# Reading a minibinder interface against an RsaL-like protein

A proline sits near the start of a target helix, offering its nonpolar ring right beside a charged arginine. That mixture of greasy and charged surface runs through this site on the RsaL-like HTH domain-containing protein from Betaproteobacteria. Our binder is an 87-residue minibinder. Every structure and outcome here is computed, with no measured affinity behind it.

Target sequence: MKLFEEISNPREIRRKLGLNQHDFWSKVGVTQSGGSRYESGRNMPRPVRELVRLVHIEHIDLTKIKKDDLIVAAMLKSQDPDLYKSLKKAAKAK

Starting binder: SMSAEEREKELVKLFKEFGVAEFEGFDEEAPLKLFRSLPEKKQEVLIKDLKDLLEDEKDQGMSPEAAIKAFYITFADVALDDEEAAQ

Modelled complex:
């Protein structure tokens, strides 16, 4: 899927969502001044682009993410890819 | 280019620079085990992404909480990247 494959235009995403800068960037965990700089052309590191995608495109609440859950998911994919794939499919069927 | 041991030492250094080692209940063993299982290219990408994030965090004043979350999300993103889809 190519839609939003790489986040390079955060102002466009924010405007499409109807959010002001404070609401958009605070949910990503970026300061308002940092967000303003990204919208003015400062390069977003890949990790920051991923946070924007997760929060504003995938609608994930970062306050509920646990560090260990992320590592466990990665280990599950590495160690049992068939189970990982089936669990992803089950989660989408909901 | 870095040896496997040098890449591991760099990752452990990044744990300390991001402050993730200060978290209650942090188990360094699990993310190191995962890192060792990654191909060399993914290890290199992860280290570069984390260094770029750390440098940008110094400039932007990203909250420590957000920087640490970004650290773990970056780790997971590289590890979970689908090489087949990327080709």

Each variant makes its substitutions in the incumbent, the best binder so far, and is judged against it.

## D56→V

Q: How would you tag D56→V: better, worse or tie?

A: Better, by a wide predicted margin, so it becomes the incumbent. In binder helix 3, D56 hydrogen-bonds to target Y38, pairs with R42 and rests against P45. Valine only grazes target Y38, P45 and V48. Elsewhere the contacts shift: binder D59 gains target R37, binder I73 reaches target L62, and binder D77 trades target R46 for R53. Removing a charge from partly nonpolar surroundings may let the binder settle better.

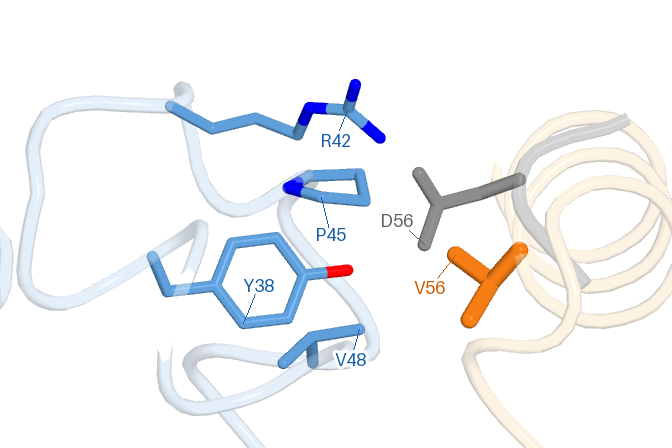
D56→V beside target Y38, R42, P45 and V48, with the old side chain gray, the new one orange and target residues blue. In every panel, a dashed line is a polar contact in that particular model; the text follows the consensus of the predictions, so the two can differ.

## D49→L and I73→V

Q: Does D49→L with I73→V gain or lose affinity?

A: It loses a great deal of predicted affinity. In the incumbent, D49 of helix 3 pairs with target R46 and touches P47, while I73 of helix 4 lies against target L51 and L62. The variant cannot be placed reliably on the target. Either the lost charge or the shorter side chain could be responsible.

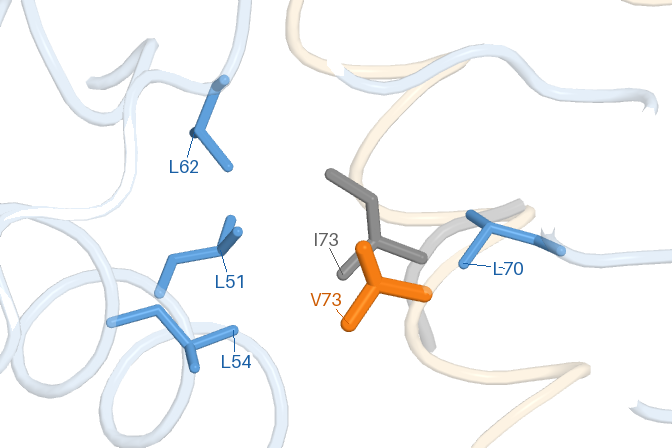
I73→V with target L51, L54, L62 and L70.

## D59→V

Q: After D59→V, how does the binder compare with the incumbent?

A: It is predicted to bind worse. D59, in binder helix 3, forms salt bridges with target R37 and R42, plus a backbone hydrogen bond to R37. Valine holds no lasting contact, which suggests that these arginines want an acidic partner.

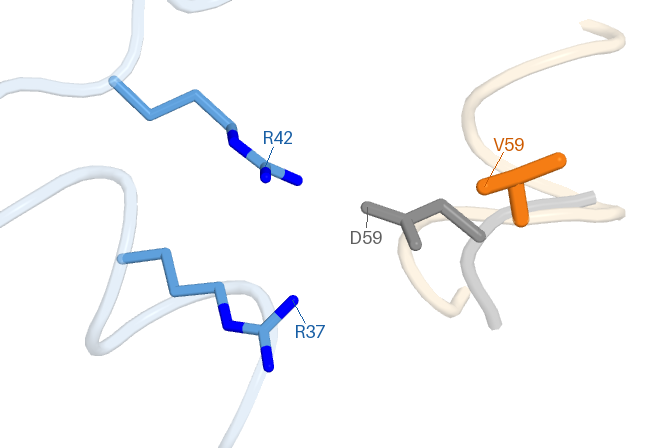
D59→V with target R37 and R42.

## F23→E

Q: Is complex formation favored or disfavored by F23→E?

A: Favored, in the prediction, and the substitution is carried forward. Phenylalanine in this binder loop has no stable partner on the target, whereas glutamate forms a salt bridge with target K67. The new charge pair plausibly accounts for the gain.

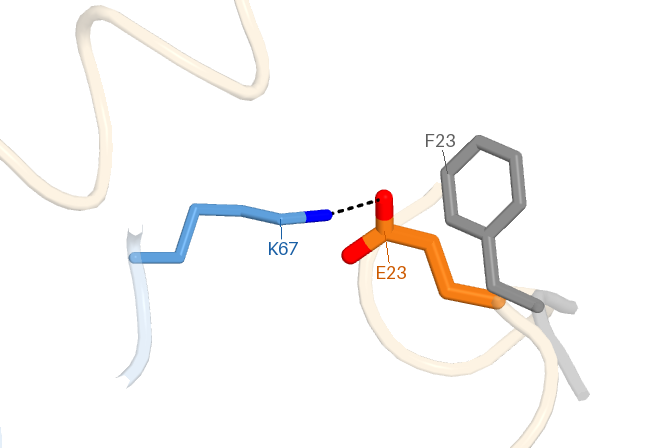
F23→E with target K67.

## L80→M

Q: Better, worse or tie for L80→M?

A: A predicted tie, so leucine stays. Either side chain in binder helix 4 nestles against target A73, A74, K77 and Y84, and the backbone hydrogen bond to K77 persists. This patch seems to accept another nonpolar residue of similar size.

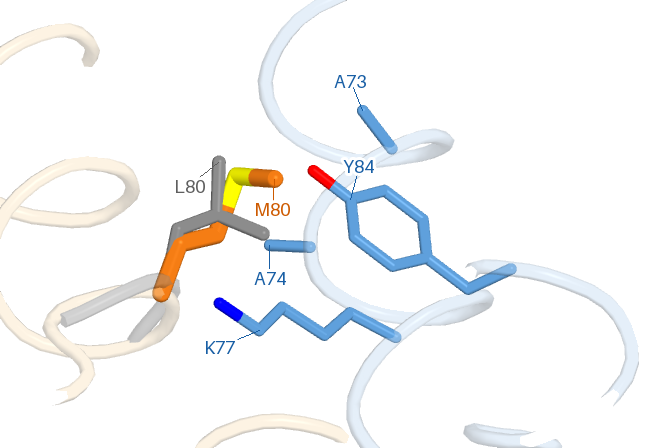
L80→M with target A73, A74, K77 and Y84.

## D77→S and L80→K

Q: Can you tell me whether D77→S with L80→K gains or loses affinity?

A: It loses affinity, as modelled. In binder helix 4, serine removes a negative charge near target E50 and only brushes that residue. Lysine gives up leucine's hold on target A73, A74, K77 and Y84. Lost packing, with a positive charge introduced near target K77, is a likely cause, though neither substitution is tested alone.

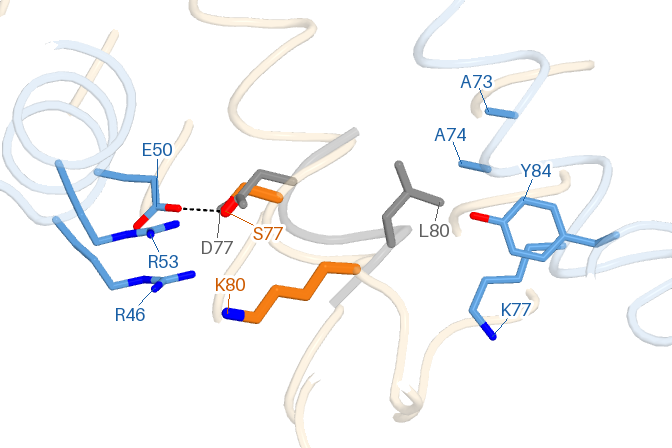
L80→K and D77→S with target R46, E50, R53, A73, A74, K77 and Y84.

## L53→F

Q: How does the L53→F variant measure up to the incumbent?

A: It is expected to bind far worse. Leucine in binder helix 3 rests on target P47, and phenylalanine spreads across P45, P47 and V48. Some neighbors gain contacts too, but binder D49 and D52 come off target P47 and P45, and binder D59 loses its backbone hydrogen bond to target R37. The bulkier ring may wedge the helix out of position.

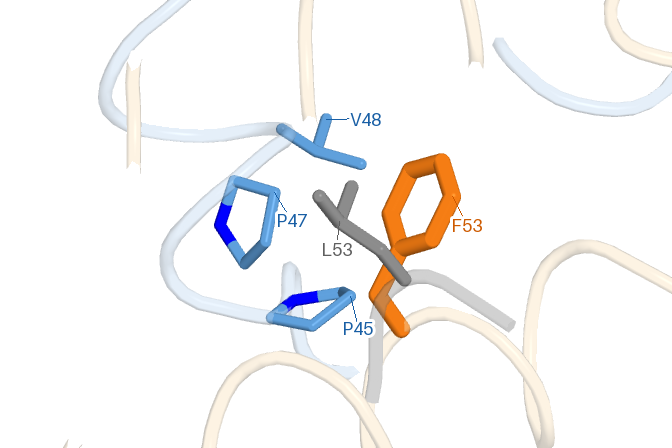
L53→F with target P45, P47 and V48.

## D82→E

Q: Does D82→E favor or disfavor the complex?

A: Neither; predicted binding is about the same, and aspartate stays. In the binder's tail, D82 pairs with target K88, while the longer glutamate pairs with target K77. Exchanging lysine partners appears to be an even trade.

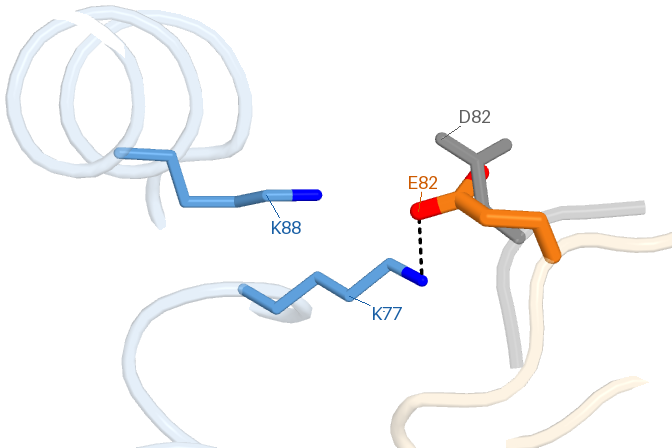
D82→E with target K77 and K88.

## K42→E and D59→W

Q: Which tag fits K42→E with D59→W: better, worse or tie?

A: Worse, and the computed drop is large. Both lie in binder helix 3. Glutamate removes the like-charge encounter between binder K42 and target K77 but finds no lasting partner. Tryptophan abandons target R37 and R42. That loss echoes D59→V, although we cannot divide the blame between these substitutions.

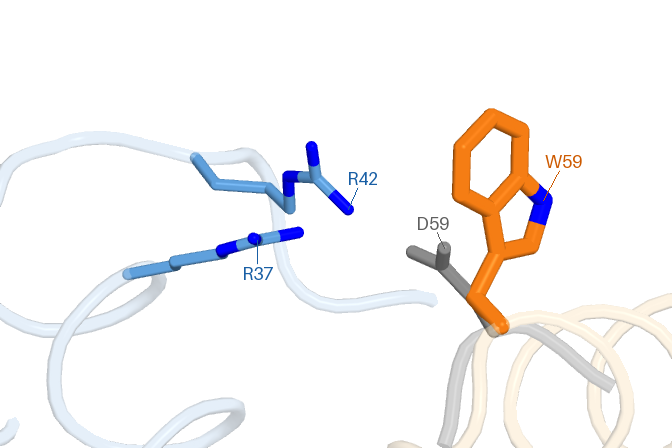
D59→W with target R37 and R42.

## D49→E

Q: Is affinity gained or lost with D49→E?

A: Neither gain nor loss is predicted, so the incumbent stands. Glutamate preserves the salt bridge to target R46 and the contact with P47, suggesting that an acid of either length serves. Binder T74 and D77 also pick up target P47 and R46, respectively, without evident benefit.

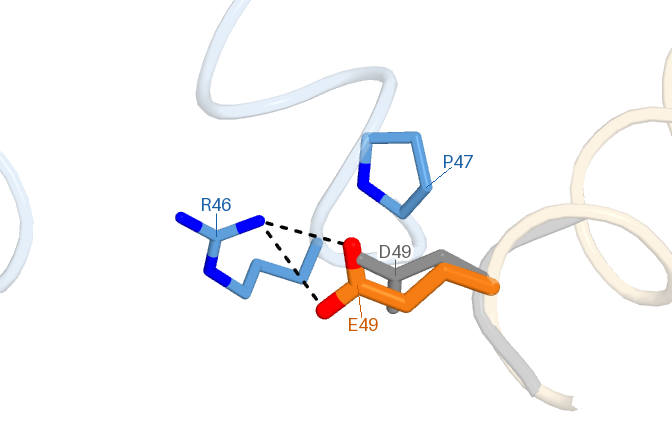
D49→E with target R46 and P47.

## D82→M

Q: Following D82→M, how does binding compare with the incumbent's?

A: It is computed to be worse. The salt bridge to target K88 disappears, and methionine settles nowhere on the target. Set beside D82→E, this suggests that the binder's tail benefits from an acid able to reach a target lysine.

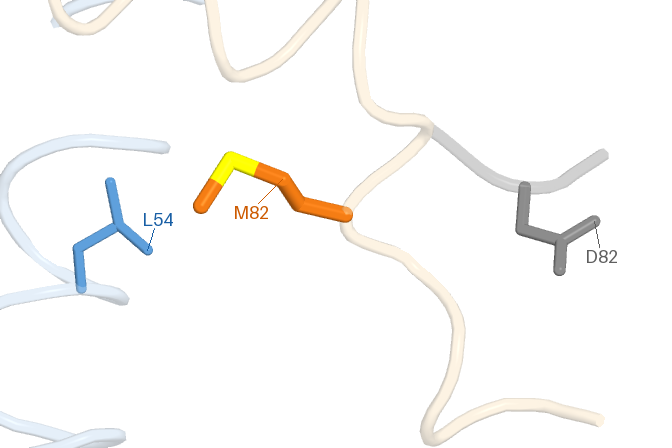
D82→M with target L54, the old binder laid onto the new pose.

## S63→G

Q: Is the complex favored or disfavored by S63→G?

A: Strongly disfavored, by prediction. S63 lies in the binder loop between helices 3 and 4 and only skims target T31. With glycine, no trustworthy bound arrangement emerges. So light a contact does not explain the result; perhaps glycine makes the loop too flexible.

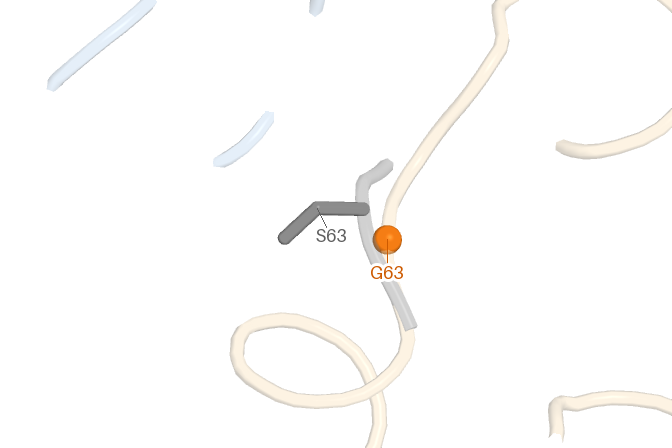
S63→G, with no target residue near enough to draw.

## G61→P

Q: Would you call G61→P better, worse or a tie?

A: Far worse, as modelled. In that same binder loop, G61 makes a backbone-to-backbone hydrogen bond with target T31. With proline that bond goes, as do binder Q60's bond to T31 and binder M62's contact with target V30. Proline lacks an amide hydrogen and restricts the backbone, so it probably cannot reproduce this turn.

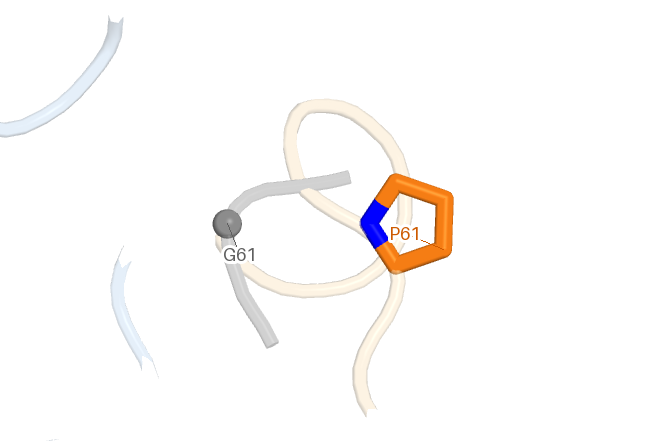
G61→P, the old binder laid onto the new pose, with no target residue near enough to draw.

## D59→E

Q: Does the D59→E variant gain or lose affinity?

A: Neither, in the prediction, and aspartate is retained. Glutamate keeps the salt bridge to target R42 and the backbone hydrogen bond to R37, though it drops the R37 salt bridge. Given the result with valine, charge seems to matter more here than exact length.

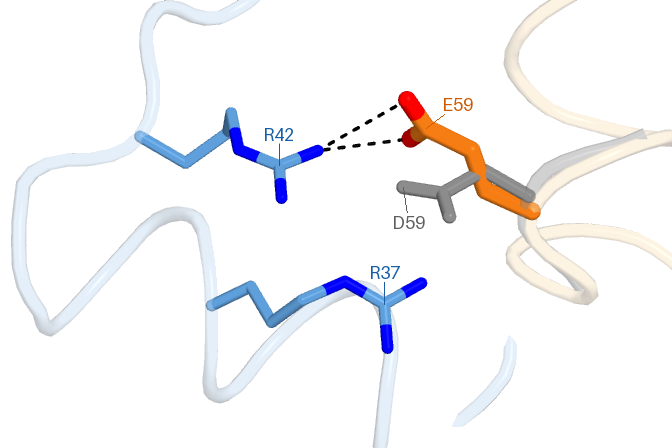
D59→E with target R37 and R42.

## A86→S

Q: Where does A86→S leave the binder relative to the incumbent?

A: It is expected to bind comparably, and alanine stays. Neither residue, next to the binder's C-terminal end, engages the target steadily, so the added hydroxyl presumably has little to do.

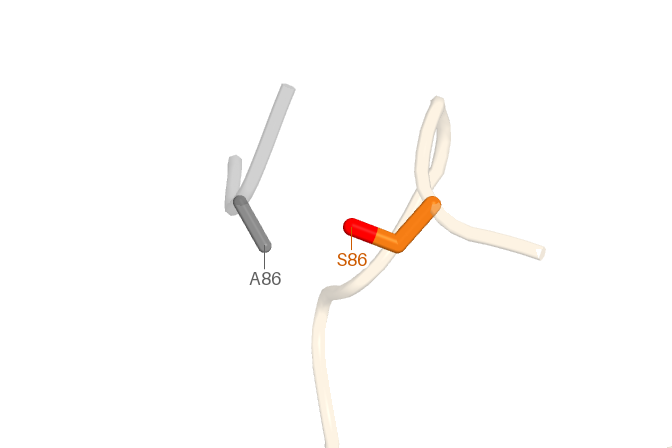
A86→S, the old binder laid onto the new pose, with no target residue near enough to draw.

## L34→I and D77→L

Q: Do L34→I and D77→L together favor or disfavor complex formation?

A: They are predicted to favor it, and both join the incumbent. In binder helix 2, isoleucine keeps target A74 and M75 and adds I71. In helix 4, leucine replaces an acid close to target E50 and lies against E50 and L54. Relieved repulsion and extra nonpolar packing could both help, but neither substitution can be credited alone.

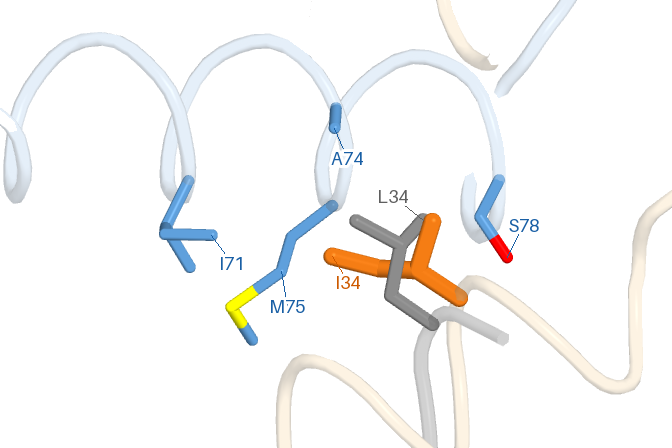
L34→I with target I71, A74, M75 and S78.

## D52→E

Q: What is your tag for D52→E: better, worse or tie?

A: A computed tie, leaving the incumbent in place. D52 in binder helix 3 leans on target P45, and glutamate extends to P47 as well. Neither forms a salt bridge with the target, and the extra reach apparently adds little.

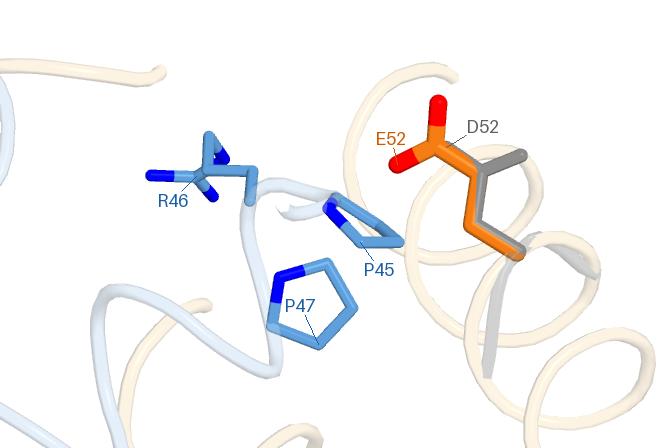
D52→E with target P45, R46 and P47.

## A76→K

Q: Would you expect A76→K to gain or lose affinity?

A: It loses heavily in predicted affinity and is set aside. Alanine and lysine in binder helix 4 both touch target L70, so the contacts alone do not explain the drop. A long, charged side chain may be costly in a snug, nonpolar spot.

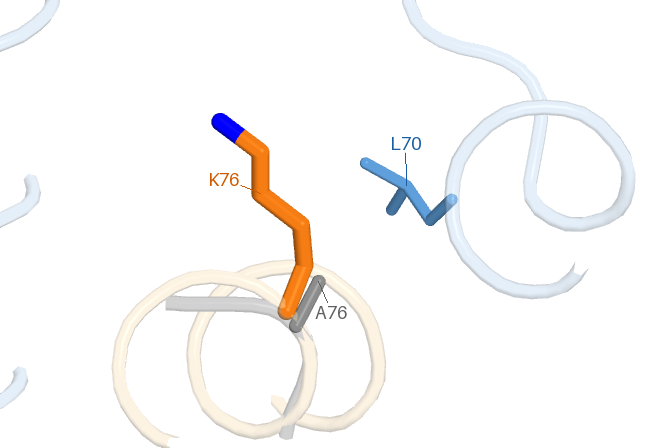
A76→K with target L70.

## What this target wants from a binder

The best design of the series carries F23→E, L34→I, D56→V and D77→L. It is predicted to bind far better than the starting binder, and its interface is modelled with confidence.

Final binder: SMSAEEREKELVKLFKEFGVAEEEGFDEEAPLKIFRSLPEKKQEVLIKDLKDLLEVEKDQGMSPEAAIKAFYITFALVALDDEEAAQ

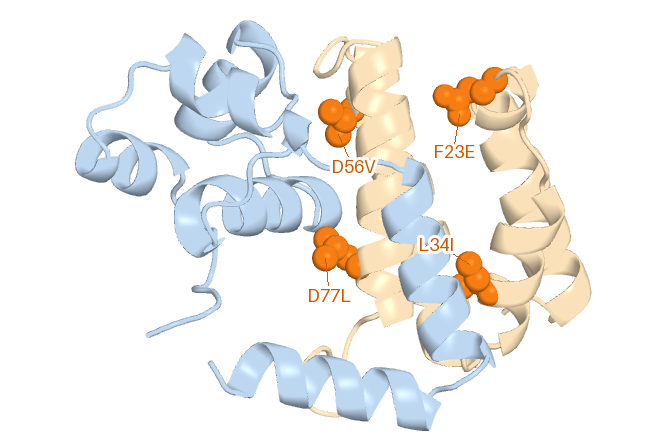
The final complex, with the target pale blue, the binder pale orange and side chains that differ from the start as orange spheres.

The predictions favor a nonpolar face on binder helix 4, where Y72, I73, A76, L77 and L80 cover a target surface that includes L51, L54, L62, L70, I71, A74 and Y84. Binder I34 extends that face to target M75. Fit appears to matter as well as greasiness: the binder does much better with leucine than phenylalanine at 53, alanine than lysine at 76, and valine than aspartate at 56, while position 80 accepts leucine or methionine.

Around that face, the predictions favor acids opposite the target's basic residues: binder E23 at target K67, binder D59 at target R37 and R42, and binder D82 at target K88. Binder D49 at target R46 fits the pattern, though its charge is never removed in isolation. Glutamate serves about as well as aspartate at 49, 59 and 82.

Finally, the predictions favor keeping G61 and S63 in the binder loop that meets target T31. They argue against stiffening or loosening that loop, stripping away the paired acids, adding bulk over target P47, or putting lysine into the nonpolar face.